Substitutions in a minibinder against a WGR domain-containing protein

The starting design was an 89-residue minibinder that laid its second and third helices across the strands and adjoining loops of a WGR domain-containing protein from Methyloglobulus sp. All structures and effects described here came from computation, and none was measured experimentally.

Target sequence, possibly one domain of the full protein: MPTNPRERPKRRFPAHSEALMLVEDKTDVPGPCFGQWRHQRWENPQTRRYYEAWVLKNLFGDWEVYCVWGGIGSRRGGSRAVPAASSQDALEKMTTIDTRRRHRRYFPAQP

Starting binder sequence: DEDDRKKRIAKVLLAILEFLKEGFEEIAKKSKNPKTREKIKIFVERIEEVIEALEKYADRISVKSLIILAIRYIPQAIELFDYFKDNAQ

Predicted structure:
Amino acid sequence: MPTNPRERPKRRFPAHSEALMLVEDKTDVPGPCFGQWRHQRWENPQTRRYYEAWVLKNLFGDWEVYCVWGGIGSRRGGSRAVPAASSQDALEKMTTIDTRRRHRRYFPAQP
Amino acid sequence: DEDDRKKRIAKVLLAILEFLKEGFEEIAKKSKNPKTREKIKIFVERIEEVIEALEKYADRISVKSLIILAIRYIPQAIELFDYFKDNAQ
């Protein structure tokens, strides 16, 4: 009595493995990375305002988040350097800025 | 073309940073205080780190971003230049 062999699925990546990669992944920090620099721009299309932030190490040797904001197409605006205790603290501050910008209906935009 | 304009702006920024770095090296040569010379050496190394980052990444960032970085770094370099000029005596 012959029987046909059945092929079982062999390669099924569990959601567990993807979740572990996401837990170790800090890509929630917005914007591209350029060595020591990280940059993100946000825009609020309703108010036509922008916000930009740079993670950088300044020439005094301190990590900071350098923020620039204003009206889109306007020369008026402001800037502020937010001190950070480390590169990791600067990245955490960038994540906080992203959360706060999205709460105010700013969305990531190209620089 | 836009890529050519960006390369010229990055070249100008690099030239400004190199000029400032050389100015700090001149201050260090004239300083009689070994602690001041050591501090200037650390600052020169930080300028070199910015120069190297620009050389590596300038073509991957926008013209506006290059200008923002210049606005942040150049005034700091000038401030440090004034500080060390006073301490070179």

Toward one end of the interface, binder Phe43, Arg46, Ile47, Gln76 and Leu80 gathered around the target loop carrying Leu59 and Phe60. Binder Ala53, Leu54, Leu69 and Tyr73 covered target Trp37, while binder Tyr57, Arg60 and Ile61 met target Phe34. Helix 3 also lay against target Trp54 and Tyr66. This sequence served as the first working design, and each mutant was built from and compared with the working design current at the time.

R72H, in helix 3, gave a predicted loss. Binder Arg72 had formed a salt bridge with target Glu64 and rested against target Tyr66. Histidine kept the tyrosine contact and added one with target Leu56, but offered Glu64 only a hydrogen bond. A shorter, mostly neutral side chain was probably a poorer partner for the carboxylate, and the arginine stayed.

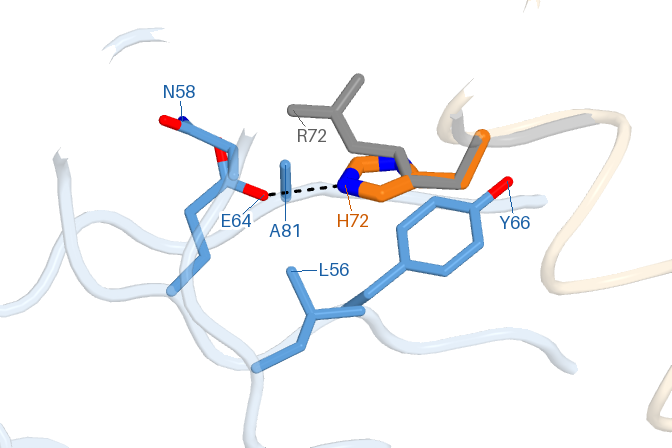
R72H near target Leu56, Glu64 and Tyr66, with the old binder laid onto the new pose, the old side chain gray, the new one orange and target residues blue. Only one of the repeated predictions is pictured each time, with dashes for its possible hydrogen bonds; only those that persist from model to model count as bonds in the text.

Y73T, at the next position along the helix, produced a large predicted loss. Binder Tyr73 had hydrogen-bonded to target Trp37 and the backbone of target Lys57, while nestling among the target's Trp37, Leu56, Asn58 and Leu59. Threonine reached only Leu59, and the binder shifted on the surface. Although it still had a hydroxyl, it apparently lacked the length and ring surface to span this site. The mutant was set aside.

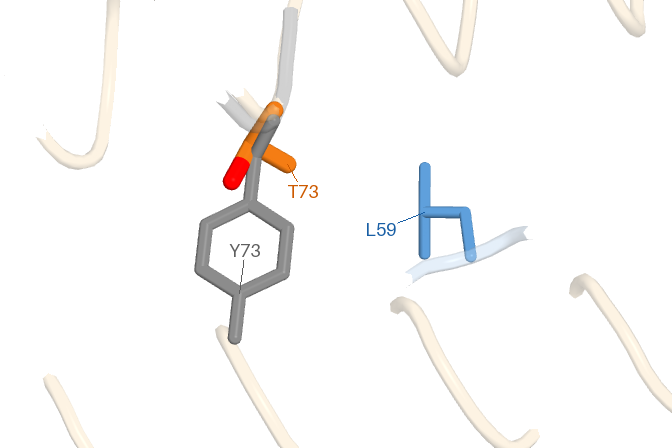
Y73T beside target Leu59, with the old binder laid onto the new pose.

K64R, also in helix 3, brought a predicted gain. Binder Lys64 had made no persistent contact with the target. Arginine formed a salt bridge with target Glu52, hydrogen-bonded to target Tyr50 and lay against both. Its longer reach and broad guanidinium group seemed to outweigh the cost of approaching the positive charge of target Arg41. This mutant became the working design.

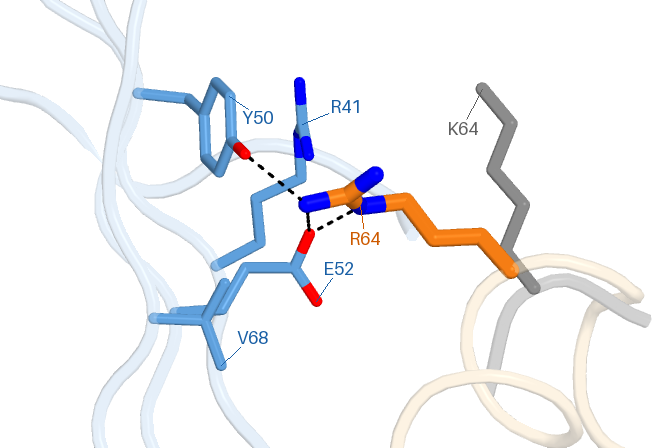
K64R among target Arg41, Tyr50, Glu52 and Val68.

With Y73W, the result was a large predicted loss. Tryptophan preserved the tyrosine's hydrogen bond to the backbone of target Lys57 and reached target Cys33, but gave up target Trp37 and Leu56. The pose moved, and binder Ala53 and Leu54 also came away from Trp37. Since both a smaller and a larger residue had disturbed the pose, the site probably depended on tyrosine's particular shape and hydroxyl placement. Binder Tyr73 was kept.

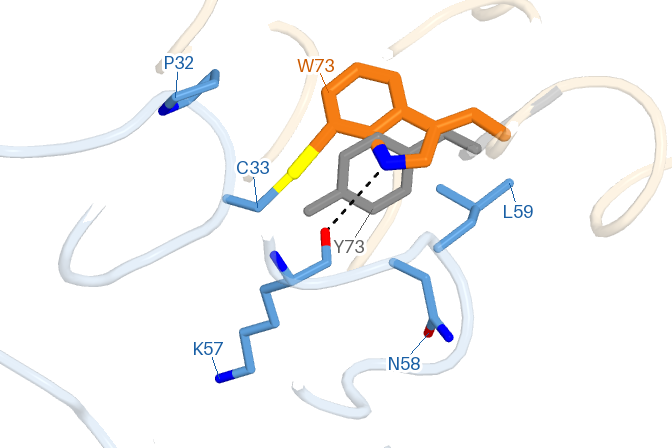
Y73W near target Cys33, Lys57, Asn58 and Leu59, with the old binder laid onto the new pose.

A53M/Y57M, in helix 2, led to a predicted loss. Binder Met53 added target Phe34 to the alanine's contact with target Trp37. Binder Met57 kept Phe34, left target Gly35 and spread to the target's Pro32, Cys33 and Trp54. Meanwhile binder Leu54 lost Trp37, and binder Ile61 lost Phe34. The flexible methionines may have displaced a better existing fit, though this mutant alone could not separate their effects. Neither was retained.

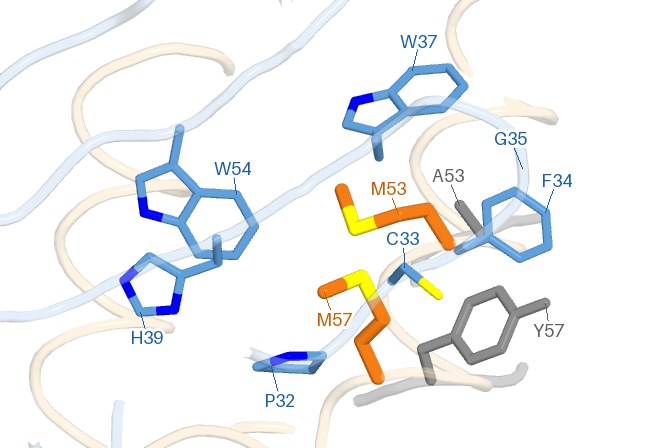
A53M/Y57M with target Pro32, Cys33, Phe34, Gly35, Trp37 and Trp54.

K56E, a charge reversal in helix 2, registered a predicted loss. Neither lysine nor glutamate contacted the target consistently, so direct contacts did not explain the result. Farther along the helix, binder Arg46 lost its hydrogen bonds to the backbone of target Leu59 and Phe60 and sat near the like charge of target Lys57, suggesting an indirect effect. The working design kept Lys56.

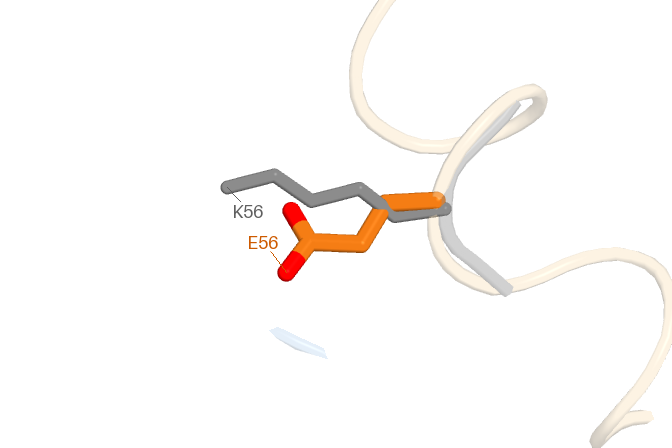
K56E, with no target residue close enough to be drawn.

For R60M/R64I, the predicted loss was large. Binder Met60, at the end of helix 2, leaned on target Phe34 as the arginine had. Binder Ile64, however, only grazed target Glu52, with no salt bridge and no hydrogen bond to target Tyr50. Binder Arg46 also lost its bonds to the target backbone. Removing the polar contacts at position 64 was the likelier cause, in keeping with K64R, but the substitutions were not tested separately. Both arginines remained.

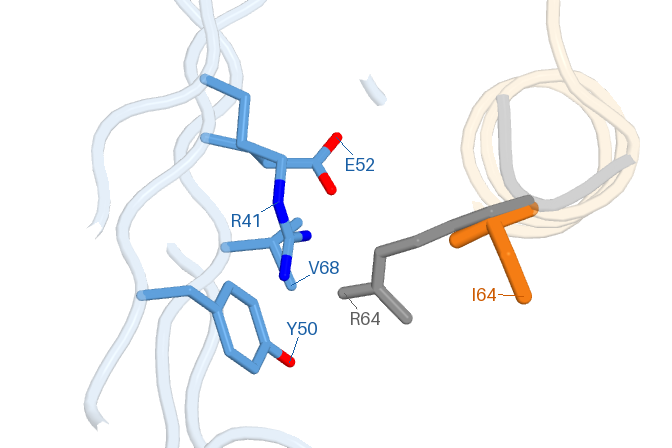
R64I among target Arg41, Tyr50, Glu52 and Val68.

I47H/V50L, in helix 2, came out as a large predicted loss. Binder Ile47 had rested on target Leu59, and binder Val50 had lightly brushed target Trp37 and Leu59. The mutant could not be placed reliably on the target, so its contacts could not be read. A polar ring beside the leucine, or extra bulk at position 50, might have spoiled this hydrophobic patch. The pair was dropped.

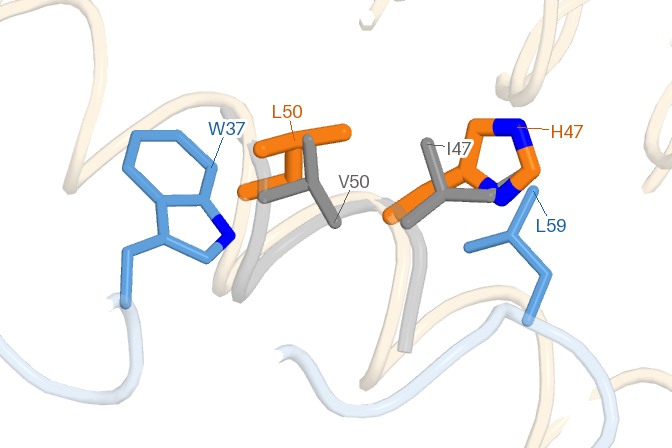
I47H/V50L near target Trp37 and Leu59, with the mutant laid onto the earlier design's pose.

Y57M on its own caused a large predicted loss. Binder Tyr57 had covered target Phe34 and Gly35, whereas methionine left that loop and touched only target Trp54. A flat aromatic ring probably suited the loop better than a flexible chain. Because A53M/Y57M had cost less in the same background, binder Met53 appeared to compensate in part, perhaps through its contact with Phe34. The tyrosine stayed.

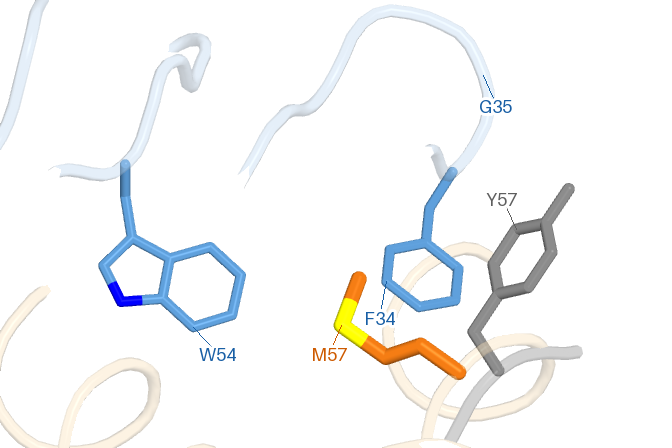
Y57M with target Phe34, Gly35 and Trp54.

R72I/Q76Y, in helix 3, returned a large predicted loss. Binder Arg72 had paired with target Glu64, while binder Gln76 had fitted against target Asn58, Leu59 and Phe60 and hydrogen-bonded to the Leu59 backbone. No trustworthy pose emerged for the mutant. Isoleucine could not supply a salt bridge, and tyrosine may have been too bulky for the loop, but their separate shares were unknown. Neither was carried forward.

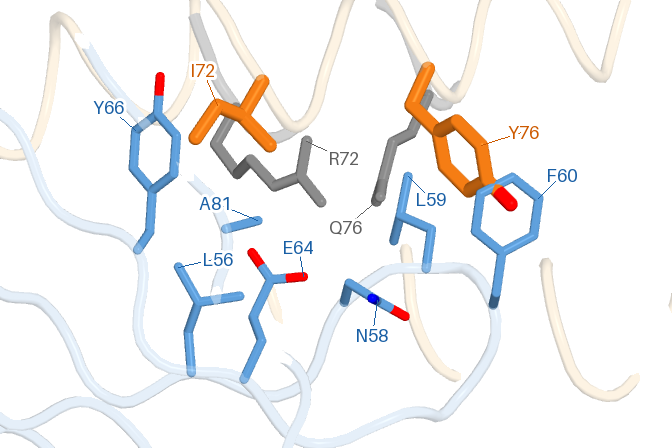
R72I/Q76Y near target Asn58, Leu59, Phe60, Glu64 and Tyr66, with the mutant laid onto the earlier design's pose.

Q76R resulted in a large predicted loss. Of the glutamine's partners, arginine kept only target Phe60, giving up the hydrogen bond to the backbone of target Leu59. The binder shifted, its Arg46 lost the backbone bonds to the same loop, and its Ile47 left Leu59. A compact, neutral amide seemed to fit here in a way that a longer, charged side chain did not. Binder Gln76 was retained.

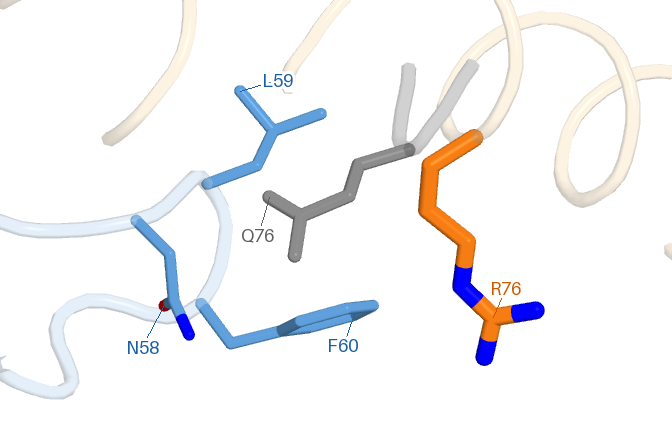
Q76R beside target Asn58, Leu59 and Phe60.

R46Q/I71V, spanning helices 2 and 3, showed a large predicted loss. Binder Arg46 had lain along target Leu59, Phe60 and Gly61 and bonded to that loop's backbone; glutamine merely touched Gly61. Binder position 71 only skimmed target Tyr66 with either side chain. Elsewhere, binder Arg64 lost target Tyr50. Glutamine's shorter reach was the more evident explanation, although a contribution from the valine could not be excluded. The working design was unchanged.

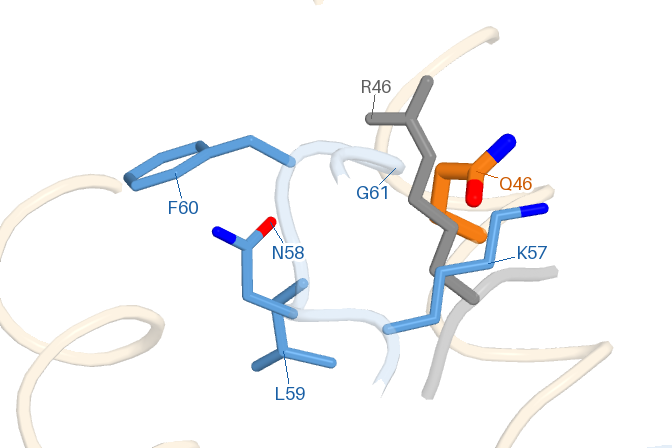
R46Q alongside target Lys57, Asn58, Leu59, Phe60 and Gly61.

The outcome of I68S, in helix 3, was a large predicted loss. Binder Ile68 had sat against target Tyr66. Serine touched target Trp54 instead, and binder Arg64, one turn away, lost its hold on target Tyr50 and its packing against target Glu52. A small polar residue probably covered these aromatic strands poorly and may have left the arginine less well supported. The isoleucine was kept.

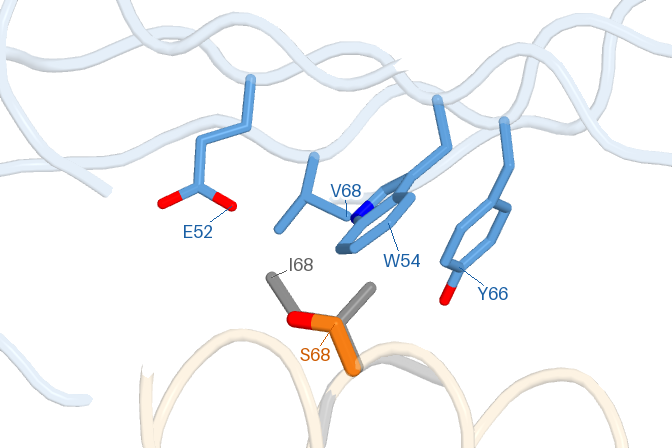
I68S with target Glu52, Trp54, Tyr66 and Val68.

Y57V/A77V yielded a predicted loss. Binder Val57 kept the tyrosine's contact with target Phe34 but exchanged target Gly35 for Trp37. In helix 3, binder Val77 pressed against target Leu59, which alanine had scarcely reached. The loss was milder than with Y57M alone, possibly because position 57 still met Phe34, though the second substitution blurred that comparison. Neither valine was adopted.

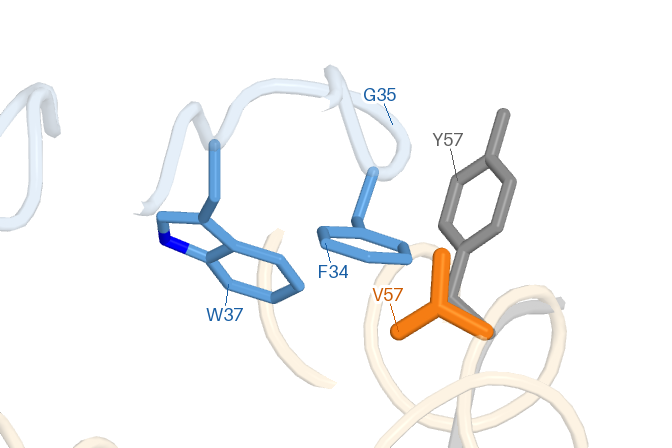
Y57V beside target Phe34, Gly35 and Trp37.

F43Y/I61L gave a predicted gain. In helix 2, binder Phe43 had touched target Leu59, whereas tyrosine lay against Glu7 in the target's N-terminal stretch. Binder Leu61, in the loop between helices 2 and 3, met target Phe34 as isoleucine had, and binder Ile68 added a contact with target Trp54. The more polar ring may have suited its new surroundings, but the contacts did not clearly explain the gain, and neither substitution could be credited alone. Both entered the working design.

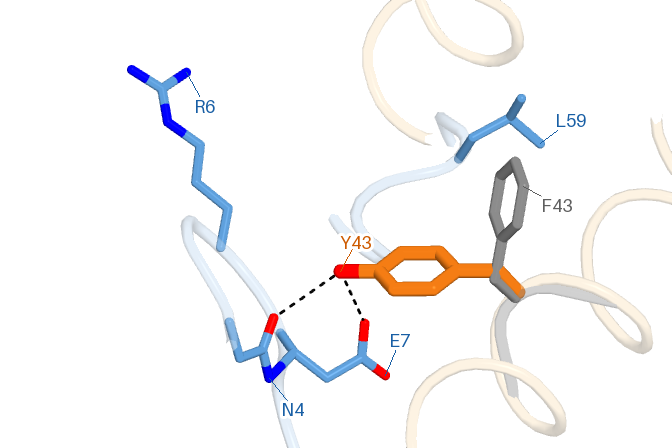
F43Y near target Asn4, Arg6, Glu7 and Leu59, with the old binder laid onto the new pose.

S65P/R72H, in helix 3, produced a large predicted loss. Binder Pro65 kept the serine's contact with target Trp54 and added target Pro111. Binder His72 again replaced the salt bridge to target Glu64 with a hydrogen bond, and binder Tyr57 lost its bond to the backbone of target Gly35. Proline may have strained the helix and deepened the loss seen with R72H alone, although the backgrounds differed. The mutant was not kept.

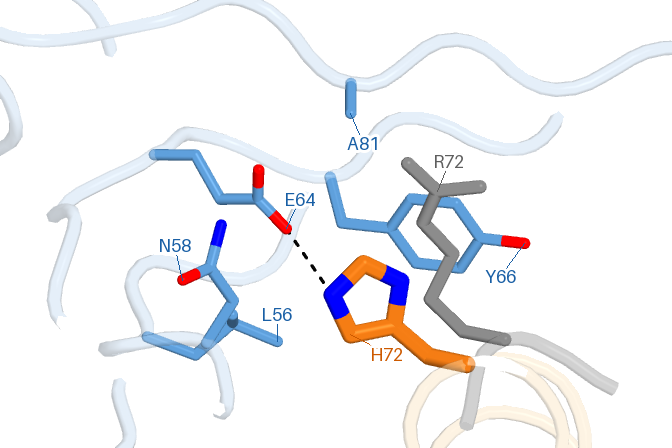
R72H with target Leu56, Asn58, Glu64, Tyr66 and Ala81.

The best design overall was therefore F43Y/I61L/K64R, which showed a large predicted gain over the start and had a confidently modelled interface.

Final binder sequence: DEDDRKKRIAKVLLAILEFLKEGFEEIAKKSKNPKTREKIKIYVERIEEVIEALEKYADRLSVRSLIILAIRYIPQAIELFDYFKDNAQ

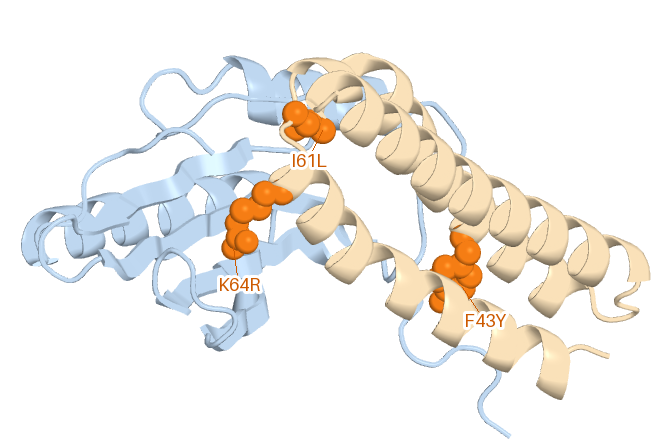
The whole final complex, with the target pale blue, the binder pale orange and the side chains changed by F43Y/I61L/K64R as orange spheres.

Taken together, the predictions favored a binder that enclosed the target's Leu59 and Phe60 loop while hydrogen-bonding to its backbone. That called for a long donor at binder Arg46, a neutral amide at binder Gln76 and hydrophobic neighbors such as Ile47, although positions 46 and 47 were changed only in pairs. Binder Tyr73 tied this loop to target Trp37 and tolerated neither replacement. An aromatic ring at binder position 57 suited target Phe34 and Gly35, and a branched hydrophobic residue at binder position 68 suited target Trp54 and Tyr66. Along the strands, the predictions preferred binder Arg64 opposite target Glu52 and Tyr50, and binder Arg72 opposite target Glu64. Binder Tyr43 and Leu61 were favored as a pair.

The predictions disfavored giving up either salt bridge, resizing binder Tyr73, lengthening binder Gln76, making position 68 small and polar, or exchanging the ring at position 57 for a nonaromatic chain. They also went against a negative charge at binder position 56, despite its lack of steady target contact.